Scientist: The target is a bacterial FecR C-terminal domain-containing protein.

Target sequence: MEYISWKDGYMQLNKATLTDVLKKIGRYYNIEFNYDAALNLQDQTCSGKLFLSDNLNDVLESFSKMTFLEYITMNDGVIYIDRPGKL

Starting binder: SESREGRALRSQPAAKRIMQELARMAIRMRRKILQGITDEEMEEAFGRMRALIEAAEAAGELSEEDLRRVREFRRELVRRLRREAREWRRANQ

A model of the two together, with the target as the first chain:
């Protein structure tokens, strides 16, 4: 029952893998993410509604709260992701 | 993963690895800022970021151009973290 589906104004996530969600966000906003493979995000999932707005920061904050991932956006156009305290 | 790393970086894998580690350190600092980090703790953490860069330089891992970029990357992180700490203090007076 894992899926990501597009609705008007949001992505519906049902046990969607974190790497798939990041890929879709990246394609939608034309941005790049960088993170350590050791985080094993491909093995982690999230569920909920991720509302997509003109403000990428709002989307990233919502995703961060849903997943407990943290991020920093740098001037090189890359968004760096980590999970402090890997629980 | 080998994604489209920014052409603006135009860096060797070592520079990308160092920037990733600096960003990781900055994320950890941001959490400590929310707990009321002292100026002394902040300056010590900034020193550790500098030491990471200096160790990579001493090991010959970075070209001169990549070294400039990594130092600028650290400077930007430091500037943001100092601002966030000031904002936290104002909100928690």
């Amino acid at each position: 029952m894992e899926y990501i589906s597009w609705k008007d104004g949001y992505m519906q996530l049902n046990k969607a893998t974190l790497t798939d969600v990041l890929k879709k966000i990246g394609r939608y906003y034309n941005i790049e993410f960088n993170y350590d493979a050791a985080l094993n995000l491909q093995d982690q999932t999230c569920s909920g509604k991720l509302f997509l707005s003109d403000n990428l920061n709002d989307v990233l904050e919502s995703f961060s709260k849903m997943t407990f991932l943290e991020y920093i956006t740098m001037n090189d156009g890359v968004i760096y992701i980590d999970r402090p305290g890997k629980l | 993963s080998e994604s489209r790393e920014g052409r603006a970086l135009r860096s060797q894998p070592a520079a990308k690895r160092i920037m990733q580690e600096l960003a990781r350190m900055a994320i950890r600092m941001r959490r400590k800022i929310l707990q009321g980090i002292t100026d002394e703790e902040m300056e010590e953490a900034f020193g550790r970021m500098r030491a990471l860069i200096e160790a990579a330089e001493a090991a010959g891992e970075l070209s001169e151009e990549d070294l400039r970029r990594v130092r600028e990357f650290r400077r930007e992180l430091v500037r943001r973290l100092r601002r966030e700490a000031r904002e936290w203090r104002r909100a928690n007076q």

Colleague: All structures and binding changes here come from a model's predictions for each mutant, not from measurements.

Scientist: After F73K, does the binder hold the target more or less avidly?

Colleague: Much less avidly, the model predicts. In helix 4, the binder's F73 rests against target M74 and Y80, and with lysine no reliable complex emerges. A charge probably suits that hydrophobic patch poorly. The starting design remains the running best.

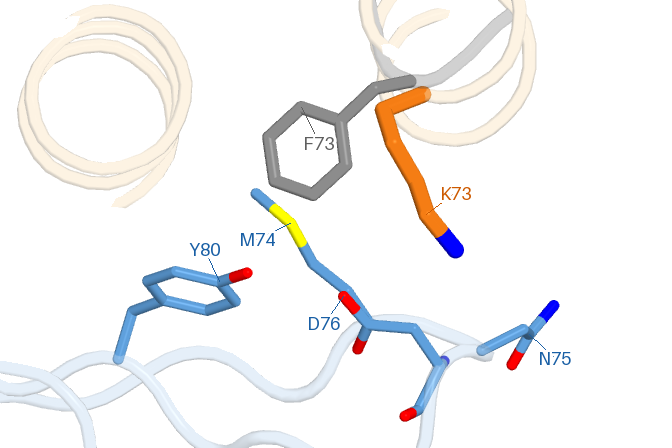
Binder F73K near target M74 and Y80, with the old side chain gray, the new one orange and target residues blue. Here and below, any dashes link polar atoms that lie close in one sampled model; only those that persist from model to model count as bonds in the text.

Scientist: Would R24N in the binder count as affinity maturation?

Colleague: No, predicted affinity erodes sharply. This helix 2 arginine forms salt bridges with target D36 and D82, whereas the mutant has no dependable placement. Short, neutral asparagine presumably cannot link the two acids.

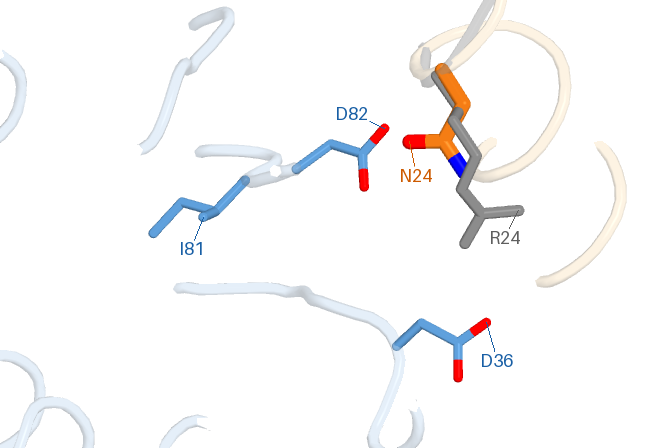
Binder R24N, overlaid on the earlier pose, with target D36, I81 and D82.

Scientist: Is M19K bad news for binding?

Colleague: No, it is predicted to be good news. The binder's methionine in helix 2 only grazes target Y80. Lysine lays its carbon chain against that ring and forms a salt bridge with target D76, and either may help. M19K joins the running best.

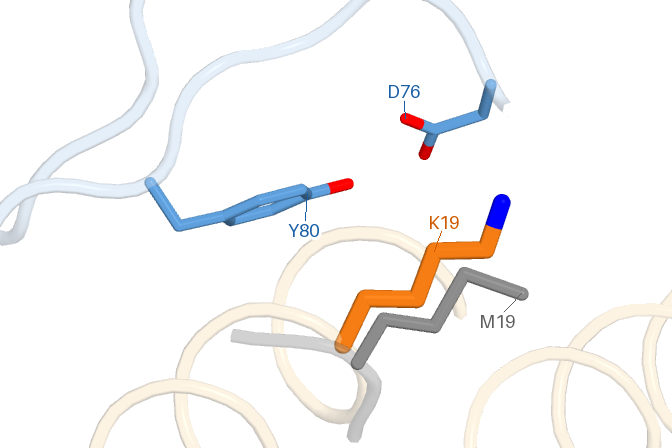
Binder M19K with target D76 and Y80.

Scientist: What consequence does A23L have for binding?

Colleague: Predicted binding becomes far weaker. The binder's A23, in helix 2, sits against target Y80, and the leucine version finds no convincing fit. There is probably little room beyond alanine's methyl group.

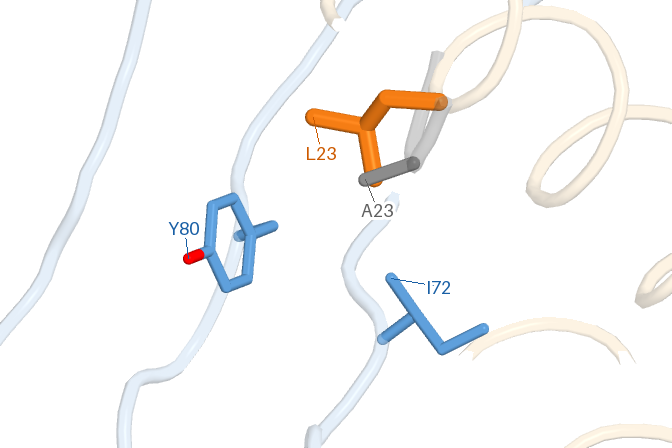
Binder A23L with target I72 and Y80.

Scientist: Briefly: A26K and binding?

Colleague: It impairs predicted binding severely. The binder's A26, one helical turn along, just brushes target I72, and lysine leaves the docking uncertain. So faint a contact explains little, though a long, charged chain may be awkward beside isoleucine.

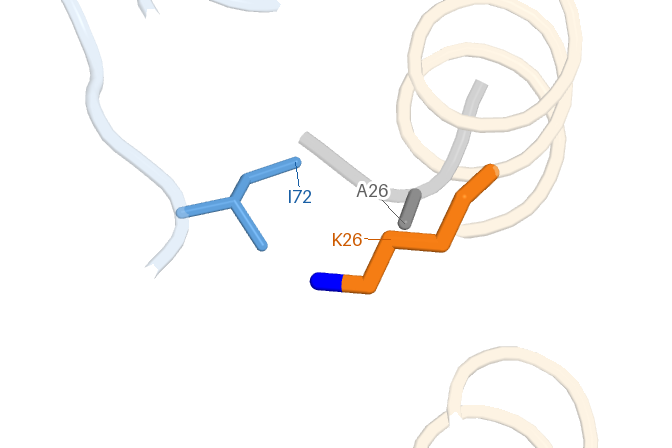
Binder A26K with target I72.

Scientist: Is the Q20V mutant an upgrade or a downgrade?

Colleague: A predicted upgrade. The binder's glutamine in helix 2 lies against target N34 and Y35. Valine keeps both and adds target D36 and Y80, suggesting that a compact, nonpolar side chain nestles better here. The running best now carries M19K and Q20V.

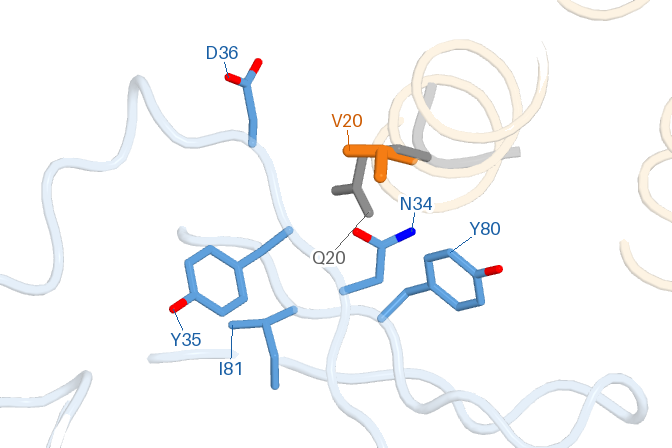
Binder Q20V with target N34, Y35, D36 and Y80.

Scientist: With those in place, does A23L make the binder hold on more or less avidly?

Colleague: Far less avidly again, according to the model. The binder's alanine still meets target Y80, and leucine still yields no trustworthy complex. The nearby replacements apparently open no extra space.

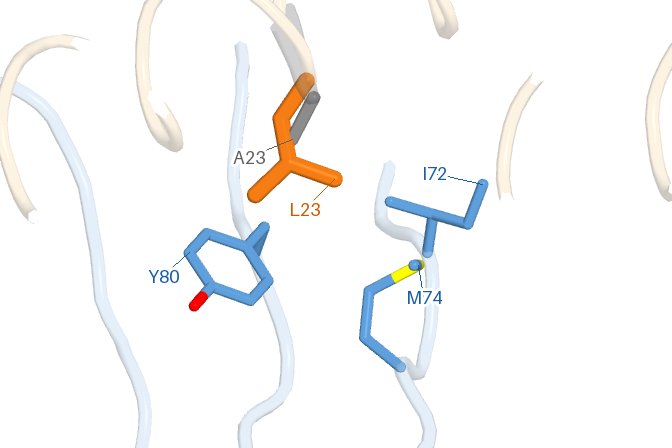
Binder A23L, overlaid on the earlier pose, with target I72, M74 and Y80.

Scientist: Would F73Y be an affinity-maturing replacement?

Colleague: No, computed affinity falls steeply. Tyrosine adds only a hydroxyl to the binder ring that contacts target M74 and Y80, yet the model cannot settle on a bound arrangement. Together with the lysine result, this suggests that a polar tip is unwelcome, though extra length could also matter.

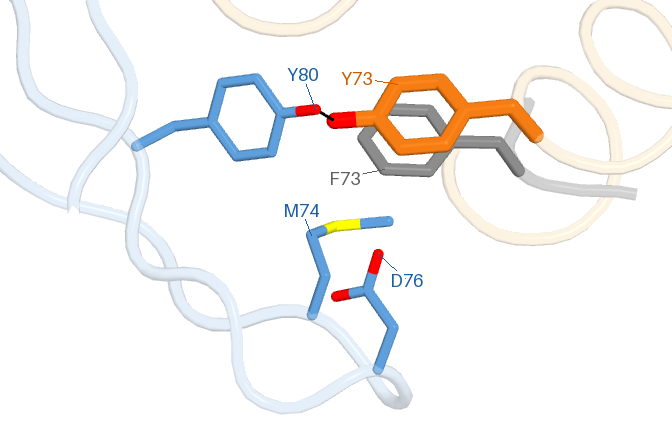
Binder F73Y with target M74, D76 and Y80.

Scientist: Are R30Q and F73M together bad news for binding?

Colleague: No, the prediction is good news. In helix 2, the binder's R30 has a salt bridge to target E70 and a hydrogen bond to the backbone of target Y71. Glutamine gives up both and only skims target I72. Methionine, flexible and nonpolar, preserves phenylalanine's contacts with target M74 and Y80.

Elsewhere, binder R24 settles against target D36, while binder R28 gains contact with target G85 and a hydrogen bond to the target's K86 backbone. Binder K19 loses its bridge to target D76, and binder R31 leaves target P84. Neither replacement can take the credit alone, and both enter the running best.

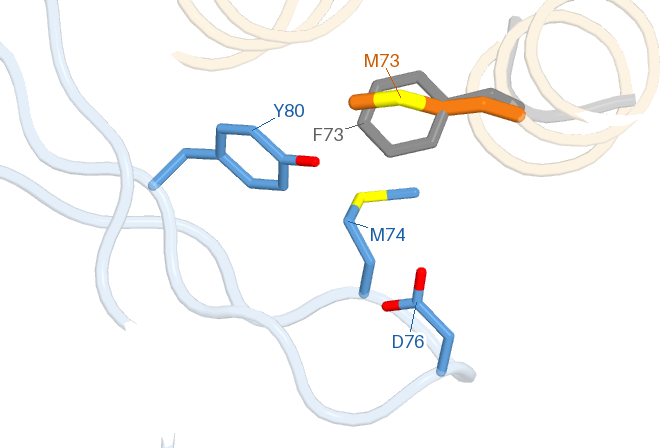
Binder F73M with target M74, D76 and Y80.

Scientist: What does E76P do to binding?

Colleague: Predicted binding is about unchanged. The binder's E76, in helix 4, touches target M74 and N75 and hydrogen-bonds to the side chain and backbone of N75. Proline keeps only a glancing contact with N75, and binder M73 shifts from target Y80 to target D76. Meanwhile, binder A23 reaches target M74, and the backbone of binder E72 hydrogen-bonds to target N75, perhaps compensating. The running best keeps its glutamate.

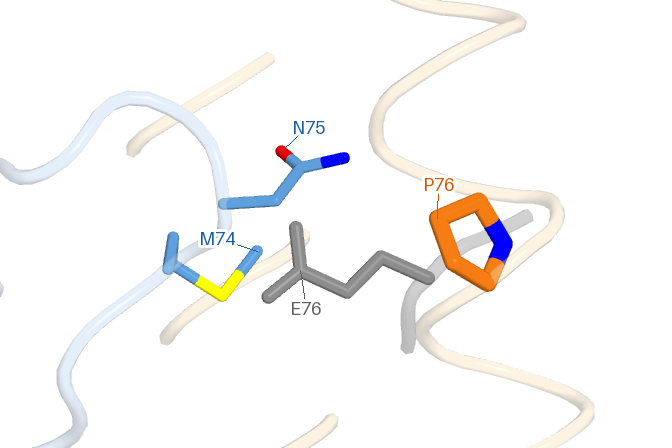
Binder E76P with target M74 and N75.

Scientist: In short: R31V and binding?

Colleague: It greatly impairs modelled binding. The binder's R31, in helix 2, forms a salt bridge with target E70, while valine merely grazes target G85. Binder R28 also loses its hydrogen bond to the target's K86 backbone, and binder M29 parts from target L87. With binder R30 already replaced, the remaining bridge to E70 may matter especially.

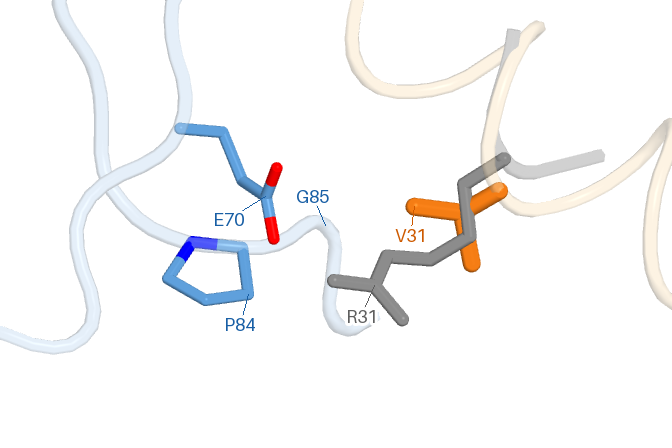
Binder R31V with target E70, P84 and G85.

Scientist: Is the mutant with R24L and I27L an upgrade or a downgrade?

Colleague: A large predicted downgrade. Binder R24 pairs with target D36 and D82, and binder I27, also in helix 2, lies across the target's strand at E70, Y71 and I72. The double mutant has no credible docked position. Losing the charge could suffice, as R24N suggests, so the effect of I27L alone is unknown.

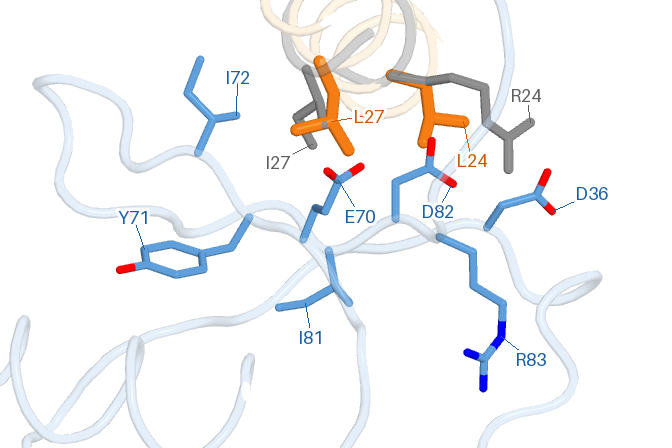
Binder R24L and I27L, overlaid on the earlier pose, with target D36, E70, Y71, I72 and D82.

Scientist: After R48P, is binding more or less avid?

Colleague: Much less avid, by prediction. The binder's R48, in helix 3, has only a marginal contact with target L87, and proline has no lasting one. That seems too little to explain the drop. Proline may distort the helix and disturb its neighbours, since binder R24 stops resting against target D36 and binder R28 against target G85.

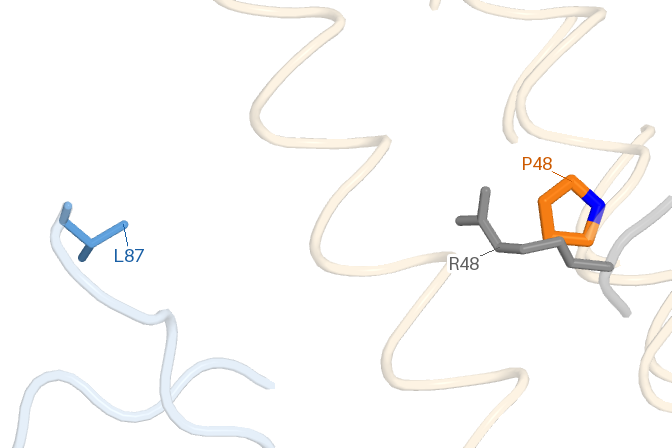
Binder R48P with target L87.

Scientist: Does R28N mature affinity?

Colleague: No, it erodes predicted affinity, though less drastically. From helix 2, binder R28 forms a salt bridge with target D82, lies along target G85 and L87, and hydrogen-bonds to the target's K86 backbone. Asparagine holds none of these, probably lacking both reach and charge. Binder R24 also loses its packing against target D36, and binder M29 against target L87.

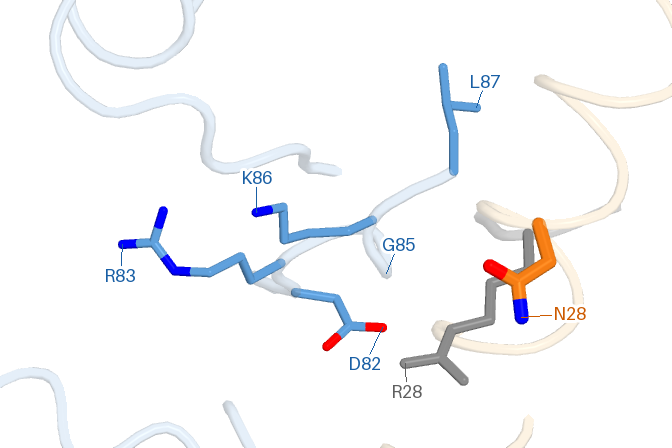
Binder R28N with target D82, G85, K86 and L87.

Scientist: Is combining A26R and R28H bad news for binding?

Colleague: Yes, very bad news in the model, which cannot place this mutant reliably. Arginine puts a long, charged chain where binder A26 brushes target I72. Histidine, shorter and mostly neutral, is unlikely to reproduce binder R28's hold on target D82 and the G85 to L87 tail. Both positions suffer from earlier single replacements, so either could contribute.

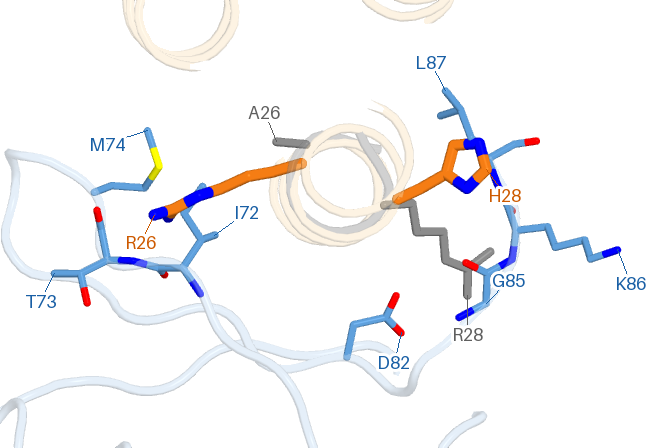
Binder A26R and R28H, overlaid on the earlier pose, with target I72, D82, G85, K86 and L87.

Scientist: What consequence does A23T have for binding?

Colleague: Binding is expected to become far weaker. Threonine is only modestly larger than the binder's alanine against target Y80, yet no well-defined complex results. That polar threonine and nonpolar leucine both fare so poorly points to size as the likely problem.

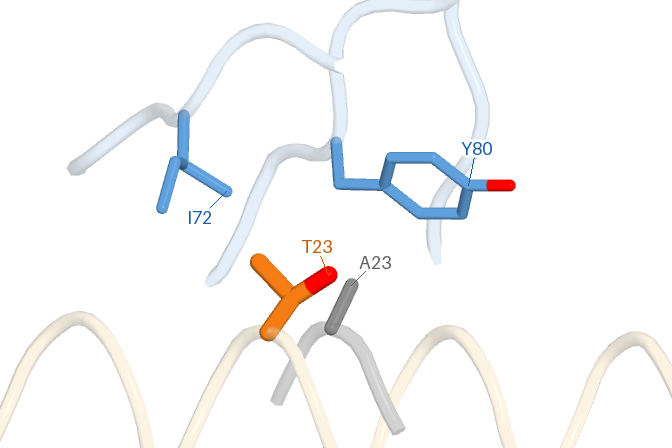
Binder A23T with target I72 and Y80.

Scientist: Which design comes out best overall?

Colleague: The one carrying M19K, Q20V, R30Q and F73M. It is predicted to bind far better than the starting design, with a confidently modelled interface.

Final binder: SESREGRALRSQPAAKRIKVELARMAIRMQRKILQGITDEEMEEAFGRMRALIEAAEAAGELSEEDLRRVREMRRELVRRLRREAREWRRANQ

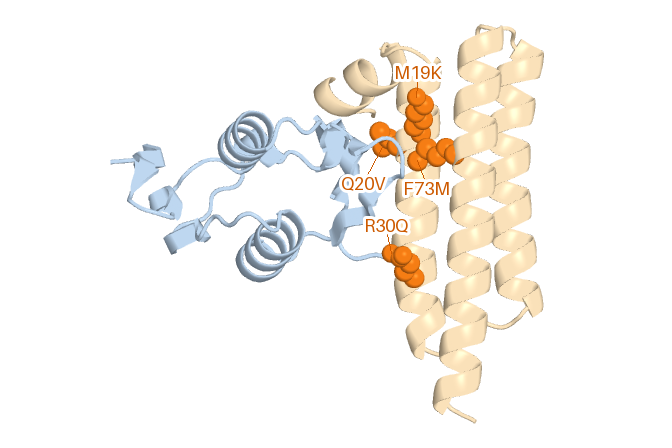
The final complex, with the target pale blue, the binder pale orange and side chains that differ from the start as orange spheres.

Scientist: What does this target want from a binder?

Colleague: The predictions favor close nonpolar packing flanked by positive charges, supplied mainly by binder helices 2 and 4. Around target Y80, they favor the binder's small A23, compact V20 and K19, whose ring contact outlasts its salt bridge. Binder position 73 appears to need a nonpolar side chain, phenylalanine or methionine, against target M74 and Y80. Binder I27 covers target E70 to I72, and binder L77 and R80 add contacts along that strand, though none of these three is tested alone.

The target's acids appear to want long, positive partners: binder R24 for D36 and D82, binder R28 for D82 and the neighbouring tail, and binder R31 for E70. Binder R30 and E76 look more negotiable.

The predictions argue against replacing those three key arginines with shorter, neutral residues. Elsewhere in the binder, they disfavor enlarging A23, a long charged chain at 26, a polar tip at 73 and proline at 48.